User: The target is a pyridoxamine 5'-phosphate oxidase family protein from Actinomycetes.

Target sequence: MTPRDDLAEMARHVMDSHRYLTLGTTEPDGRPRVSPVYFTHADYRDIYWVSSPTAHHSANIAERPAVALVIFDSTAPVGQGRAVYIDARASVVDDAELPRRCAEAFGRADGKGATAFEPHELRGDADLRLYHARATSHEVHIPGRDPVHGTGVDTRRPVTL

Starting minibinder: GHEALIEEALGKANALPDDPIVQKAKAALLRAKKNPRSKKAIKELHKMSQVFLDLSDDNEDYFAFFQILEALLDALDAQIAASGGKVDDD

Folding the sequences together gives this model.
Amino acid sequence: MTPRDDLAEMARHVMDSHRYLTLGTTEPDGRPRVSPVYFTHADYRDIYWVSSPTAHHSANIAERPAVALVIFDSTAPVGQGRAVYIDARASVVDDAELPRRCAEAFGRADGKGATAFEPHELRGDADLRLYHARATSHEVHIPGRDPVHGTGVDTRRPVTL
Amino acid sequence: GHEALIEEALGKANALPDDPIVQKAKAALLRAKKNPRSKKAIKELHKMSQVFLDLSDDNEDYFAFFQILEALLDALDAQIAASGGKVDDD
Repeated sequence: MTPRDDLAEMARHVMDSHRYLTLGTTEPDGRPRVSPVYFTHADYRDIYWVSSPTAHHSANIAERPAVALVIFDSTAPVGQGRAVYIDARASVVDDAELPRRCAEAFGRADGKGATAFEPHELRGDADLRLYHARATSHEVHIPGRDPVHGTGVDTRRPVTL
Repeated sequence: GHEALIEEALGKANALPDDPIVQKAKAALLRAKKNPRSKKAIKELHKMSQVFLDLSDDNEDYFAFFQILEALLDALDAQIAASGGKVDDD
């Protein structure tokens, strides 16, 4: 196992083992806003969540689509935390793309379908819409004490996923 | 277990403003109370969890409700897994 393969595997594990990410958006006056959202992904690069189009973060995205995302394991012992940091551009999924994007966002459900949304539930007079973020970069947090990659200080390393 | 969480969630919902989104959440909770394997109820509770998380920016009571919905969804998933992973199509 090479060190680079291990770093990408660390990032994939973080993204696969958490339900929520923290979404960073920009308010009209330039102030940051952070919002937790329940997320899914396709191949770690297409990231999905559902939200009200009138939520503050949704309104922010409609005008300023550059976003930052973090998935952070807040339950790890001190010095053992893991995180993935993502830069992306986000948008609401257009109605025409909903069948394809819903399949990507919810196709990982094991056929039970309890958490899957159908396109008609995410358009028109529905309360929620599907949001899509295309990742432009990923970084993985490396604890200083990590037995394979640690150097004694916490770092971030870019990874290709 | 899930029975106690359903009653707690109904209690919190009764303390929220009586509007259409809260009524949707109550209906899903009552369906889950009647059938904890209801696919429809579980799906609506997932929707409501995200709605109330979004609303929580403006009201801490919605965040508390979101937390109970998440605990309930975890409890429902656990009891479904313990019984062979079957949900009821309704």

Advisor: All structures and outcomes here are predicted by a model, and none has been measured experimentally.

User: What does F66L/E70L do? The binder's Phe66 and Glu70, on helix 4, both lie against target Tyr20, and Glu70 hydrogen-bonds to it.

Advisor: Predicted binding is much weaker, and the binder cannot be placed reliably, so the starting design stays. Leucine offers neither an aromatic ring nor a side-chain hydrogen bond, and either loss could matter beside Tyr20.

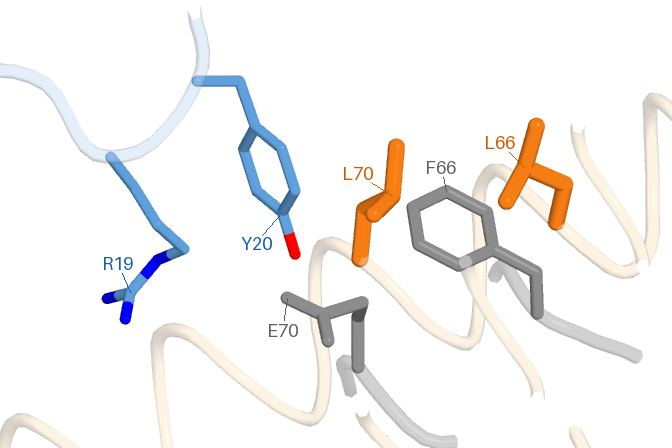
F66L/E70L near target Arg19 and Tyr20, with old side chains in gray, new ones in orange and target residues in blue. Here and below, any dashes link polar atoms that lie close in one sampled model; the text goes by what most predictions agree on, which may be fewer bonds.

User: What about K39E/Q50T on helix 3? Binder Lys39 has no lasting contact, while Gln50 rests on target Val50.

Advisor: Predicted affinity is essentially unchanged, and the pair is not kept. Glu39 stays free, and Thr50 grazes target Tyr38, Val50 and Thr115. The binder shifts, gaining contacts with target Val37, His57 and Arg33 but losing salt bridges to Asp127 and Glu121, which may cancel out.

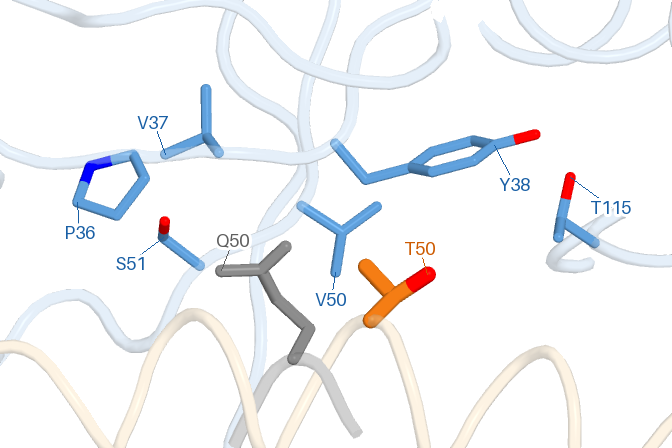
Q50T with target Tyr38, Val50 and Thr115.

User: And I42V/K43N/F66A/D74K? Binder Ile42 touches target Ala114, Lys43 bonds to Glu121 and the Ala116 backbone, Phe66 meets Tyr20, and Asp74 pairs with Arg19.

Advisor: This comes out behind in the prediction. With no dependable pose, the cause is uncertain, though removing salt bridges and putting lysine near the positive target Arg19 could both contribute.

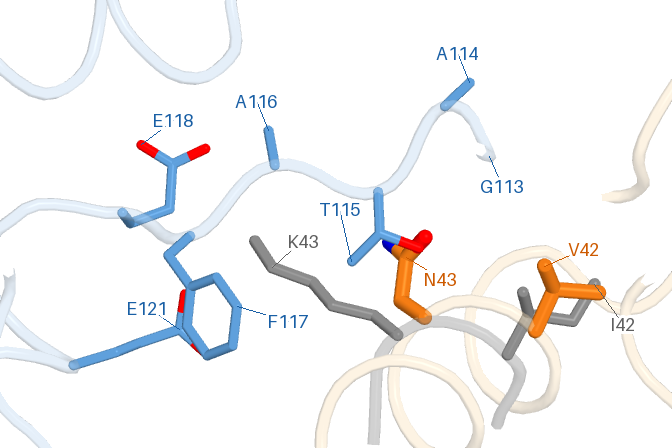
I42V/K43N with target Ala114, Ala116 and Glu121.

User: How does S49A/D57G/E70P/G85S fare? Binder Ser49 brushes target Tyr20 and Glu70 bonds to it. In the binder's loops, Asp57 pairs with target Arg33 and touches His56, while Gly85 is free.

Advisor: Predicted affinity falls. Pro70 only skims Tyr20, and the other new residues hold no contact. The lost Arg33 salt bridge may be responsible, as may proline's tendency to disrupt a helix.

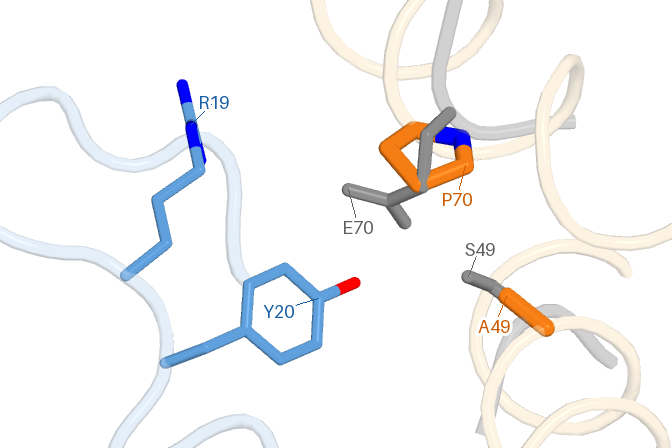
S49A/E70P with target Arg19 and Tyr20.

User: What happens with Q50R/D54N on helix 3? Binder Gln50 touches target Val50, and Asp54 sits against Ser51 and Ala55, bonding to Ser51 and the Ser52 backbone.

Advisor: Predicted affinity rises, making this the best design so far. In a shifted pose, Arg50 lies against target Tyr38 and Ala114 and hydrogen-bonds to Tyr38 and the Gly113 backbone. Asn54 touches target Val37 and bonds to the backbones of Tyr38 and Val50, while salt bridges to Asp127 and Glu121 are lost elsewhere. Arginine's reach may help, as may an amide that can both donate and accept hydrogen bonds along these strands, but their effects cannot be separated.

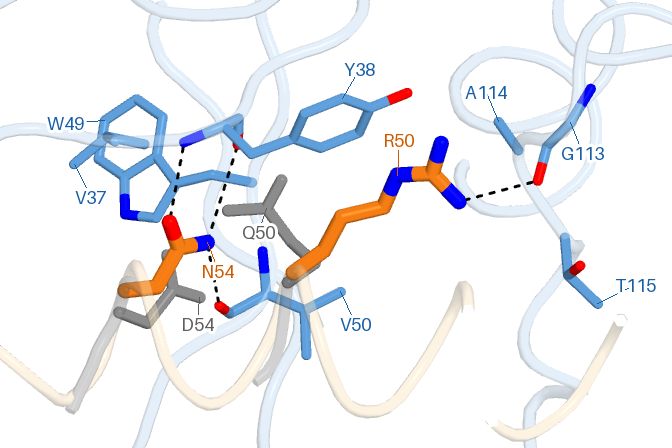
Q50R/D54N with target Val37, Tyr38, Val50 and Gly113, the old binder laid onto the new pose.

User: From there, what does K43Y/H46N/N54Y/L55N do? Binder Lys43 touches target Thr115, His46 grazes it, Asn54 holds those backbone bonds, and Leu55 covers Ser51 and Ser52.

Advisor: It is a far poorer predicted binder, with no trustworthy placement. Tyrosine may be too bulky for the space Asn54 occupies, although any of the replacements could contribute.

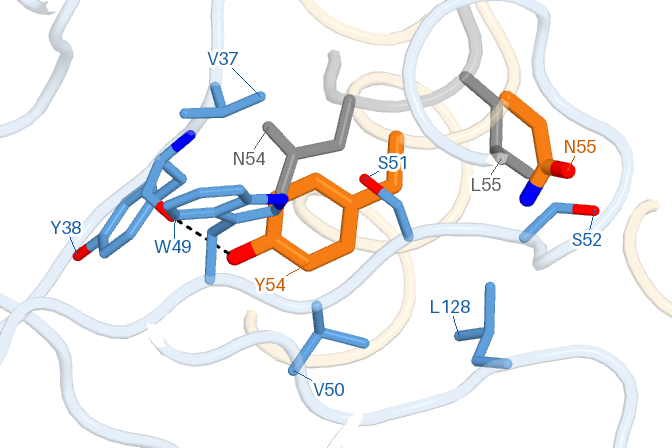
N54Y/L55N with target Val37, Tyr38, Val50, Ser51 and Ser52.

User: And K43R/E44M, on helix 3? Binder Lys43 leans on target Thr115, and Glu44 has no stable partner on the target.

Advisor: Predicted binding is stronger, so both replacements carry forward. Arg43 only brushes Thr115 and Met44 makes no lasting contact, so the contacts do not explain the gain.

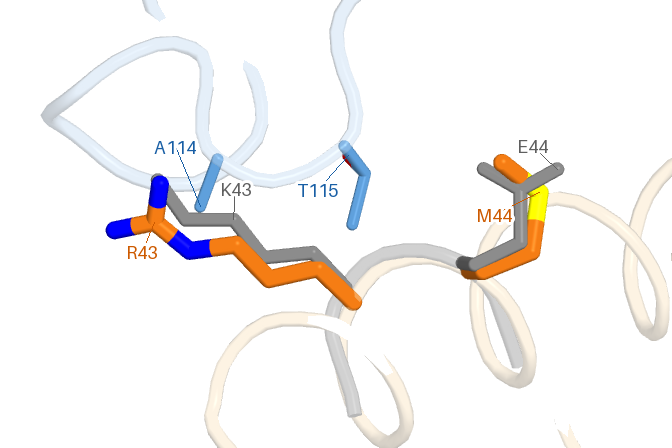
K43R/E44M with target Ala114 and Thr115.

User: What about M48L/L55D? Binder Met48 is off the interface, and Leu55, at the end of helix 3, rests on target Ser51 and Ser52.

Advisor: Predicted affinity decreases. Yet Asp55 hydrogen-bonds to Ser51 and the Ser52 backbone, and the backbone of binder Asn54 gains a bond to target His57. Those bonds may not repay the cost of stripping water from a charge, or Leu48 may carry its own penalty.

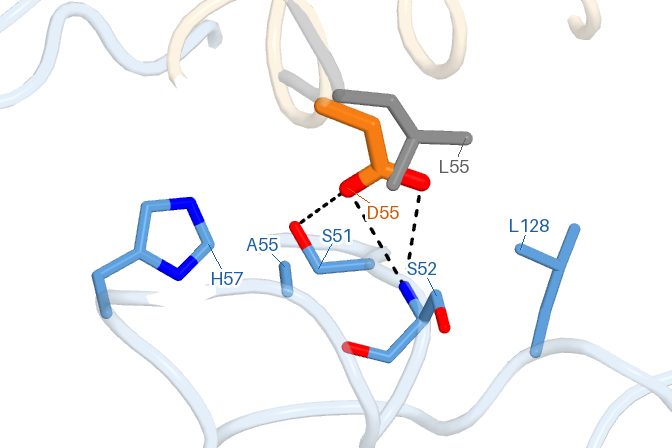
L55D with target Ser51, Ser52 and His57.

User: How does L55D/I80N compare? Binder Leu55 again starts on those serines, and Ile80, on helix 4, has no regular target contact.

Advisor: It comes out behind the best design so far in the prediction. Asp55 makes the same hydrogen bonds, while binder Asp58 leaves target Ala55. Asparagine could also destabilize helix 4, so the blame is unclear.

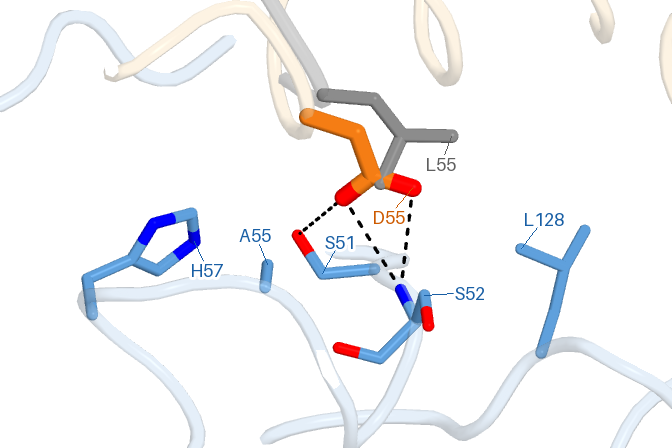
L55D with target Ser51, Ser52 and Ala55.

User: What does L55E/D58P/F66Y/E70Q give? Binder Leu55 covers the serines, loop residue Asp58 touches target Ala55 and bonds to His56, Phe66 skims Tyr20, and Glu70 now pairs with Arg19.

Advisor: Predicted affinity falls sharply, and no reliable pose emerges. One possible cause is that proline cannot reproduce the hydrogen bonds of Asp58 and also constrains the loop.

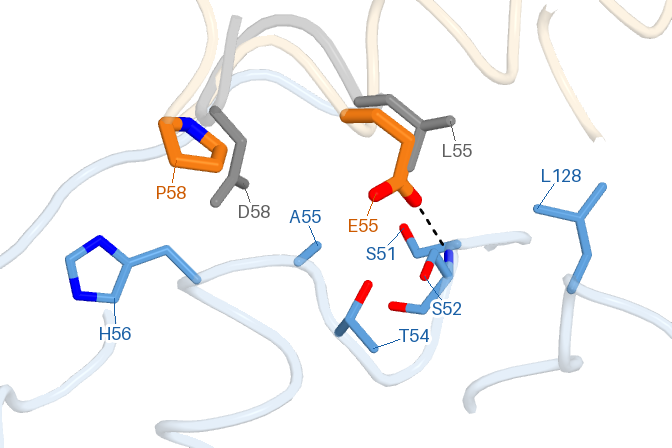
L55E/D58P with target Ser51, Ser52, Ala55 and His56.

User: And L53I/L55Q/D57N/D58K? Binder Leu53 nestles against target Tyr20, Pro36 and Tyr38, while Asp57 pairs with Arg33 and bonds to Ser35 and His57. Leu55 and Asp58 sit as before.

Advisor: Predicted binding is much weaker, and the binder's position is unresolved. Turning an acidic loop positive near target Arg33 plausibly hurts, though the helix replacements may too.

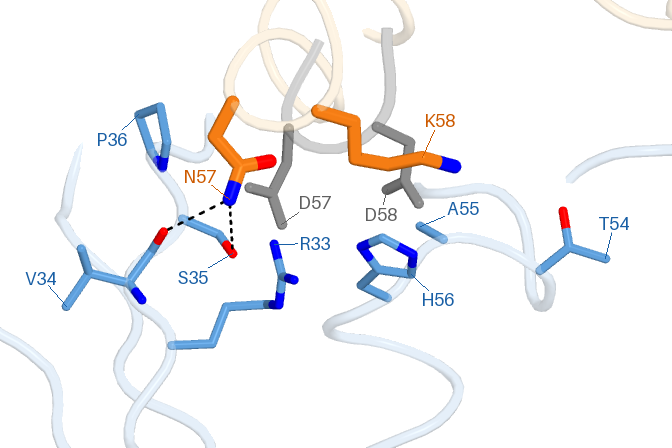
D57N/D58K with target Arg33, Ser35 and His56.

User: What about K24E/R43E/N54K/D57K? Binder Lys24, on helix 2, is now free, Arg43 grazes target Thr115, Asn54 bonds to the strand backbones, and Asp57 pairs with Arg33.

Advisor: This comes out far behind in the prediction, again without a credible pose. Lys57 would probably repel Arg33, and Lys54 lacks the amide that seems to suit those strands.

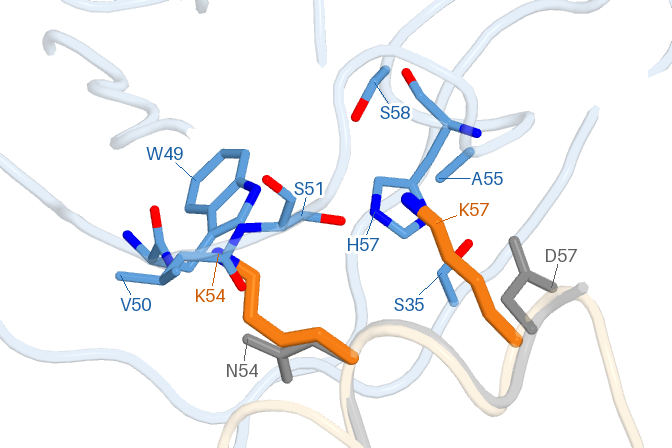
N54K/D57K with target Ser35, Val50 and His57, the variant laid onto the earlier design's pose.

User: How does N14D/L55D do? Binder Asn14, on helix 1, has no lasting contact, and Leu55 lies on target Ser51 and Ser52.

Advisor: It is a poorer predicted binder. Asp14 stays free, Asp55 bonds to the Ser52 backbone, and the backbone of binder Asn54 reaches target His57. Losing leucine's packing may outweigh those bonds here.

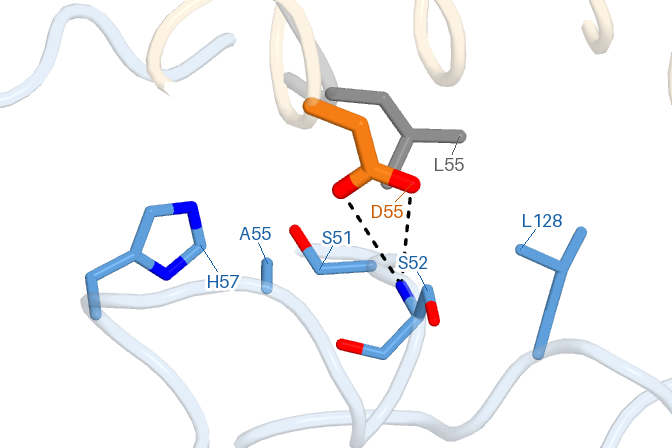
L55D beside target Ser51, Ser52 and His57.

User: What follows from P20E/D57H? Binder Pro20, on helix 2, touches target Asp127, and Asp57 engages Arg33, Ser35 and His57.

Advisor: Predicted affinity decreases steeply. Glu20 bonds to the Asp127 backbone but brings like charges together. The binder's new His57 touches target Arg33 and bonds to Ser35 and the Val34 backbone, while the Arg33 salt bridge passes to binder Asp58. Binder Leu53 also leaves target Pro36. Both repulsion and the rearranged loop contacts are plausible causes.

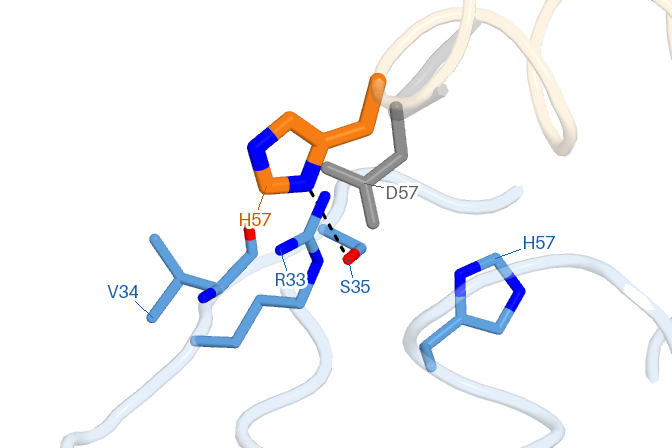
D57H with target Arg33, Val34, Ser35 and His57.

User: And K24R/N54T/L55I/S56N? Binder Lys24 is free, Asn54 bonds to the target's Tyr38 and Val50 backbones, Leu55 covers the serines, and Ser56 brushes Pro36.

Advisor: Predicted binding is far weaker, although Arg24 gains salt bridges to target Glu121 and Asp127. Thr54 keeps the Tyr38 bond but not the one to Val50, Ile55 touches only Ser51, and Asn56 still brushes Pro36. Threonine and isoleucine branch close to the backbone and may fit this helix end badly.

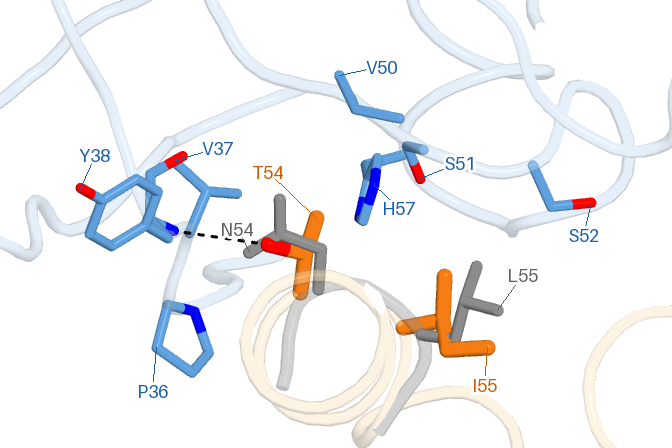
N54T/L55I with target Val37, Tyr38, Val50 and Ser51.

User: What does N14D/L16N/H46Y/L55D do? Binder Asn14 and loop residue Leu16 are off the interface, His46 now rests on target Thr115, and Leu55 covers the serines.

Advisor: Predicted affinity increases, and this becomes the best design so far. Asp55 hydrogen-bonds to target Ser51, His57 and the Ser52 backbone and touches Ala55, while the other new residues hold no contact. Since N14D/L55D alone comes out behind, the difference lies with L16N, H46Y or both. They may indirectly help seat Asp55, but the contacts do not show how.

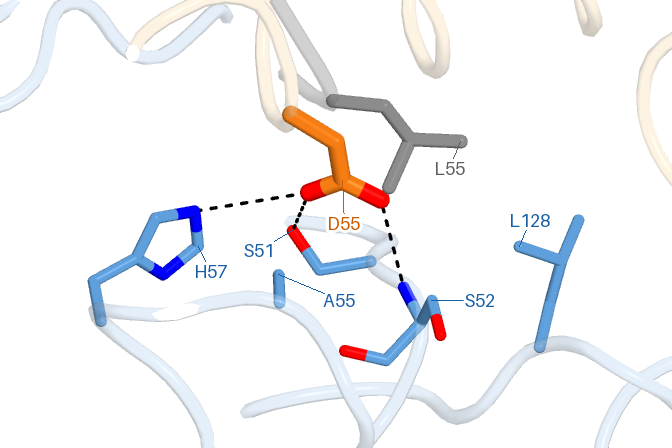
L55D with target Ser51, Ser52, Ala55 and His57.

User: From there, what about Y46A/R50F? Binder Tyr46 has no stable contact, and Arg50 lies against target Tyr38.

Advisor: Predicted affinity falls a long way, so the pair is dropped. Phe50 meets target Tyr38 and Thr115, and Ala46 grazes Thr115, but binder Asn54 and Asp55 lose their bonds to target His57. That loss may explain the result, and either replacement could cause it.

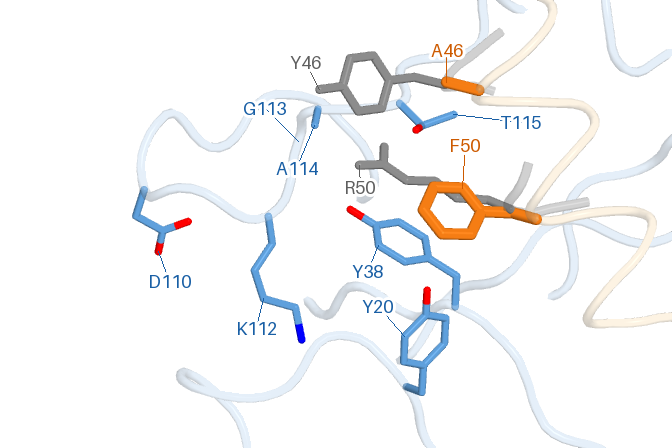
Y46A/R50F with target Tyr38 and Thr115.

User: Which design is best overall?

Advisor: It combines the steps Q50R/D54N, K43R/E44M and N14D/L16N/H46Y/L55D. It is a far better predicted binder than the start, with a confidently modelled interface.

Final sequence: GHEALIEEALGKADANPDDPIVQKAKAALLRAKKNPRSKKAIRMLYKMSRVFLNDSDDNEDYFAFFQILEALLDALDAQIAASGGKVDDD

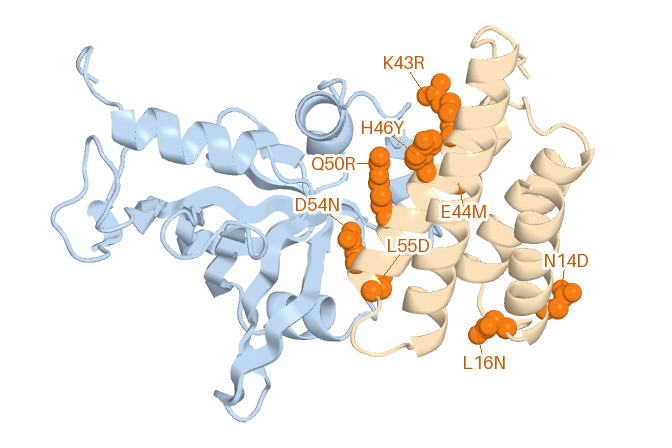
The whole final complex, with the target pale blue, the binder pale orange and side chains that differ from the start as orange spheres.

User: What does this target want from a binder?

Advisor: The predictions favor an interface carried by helix 3 and the following loop. Its polar center has binder Asn54 bonding to the target's Tyr38 and Val50 backbones, Arg50 against Tyr38, Asp57 paired with Arg33, and Asp58 at His56. Binder Asp55 bonds to target Ser51, Ser52 and His57, but comes out ahead only in the step that includes L16N/H46Y.

Around that center, the favored design has nonpolar binder residues: Leu53 on target Tyr20 and Pro36, Val51 on Val50 and Leu128, and Pro20 and Ile21 by Asp127. Binder Lys47 adds a salt bridge to target Glu121. No step isolates any of these.

The predictions disfavor variants with bulky, positive or threonine side chains at binder position 54, variants lacking the aspartates at 57 or 58, and the pairs F66L/E70L and Y46A/R50F, though all these replacements come in groups. Extra hydrogen bonds or salt bridges alone do not ensure stronger predicted binding.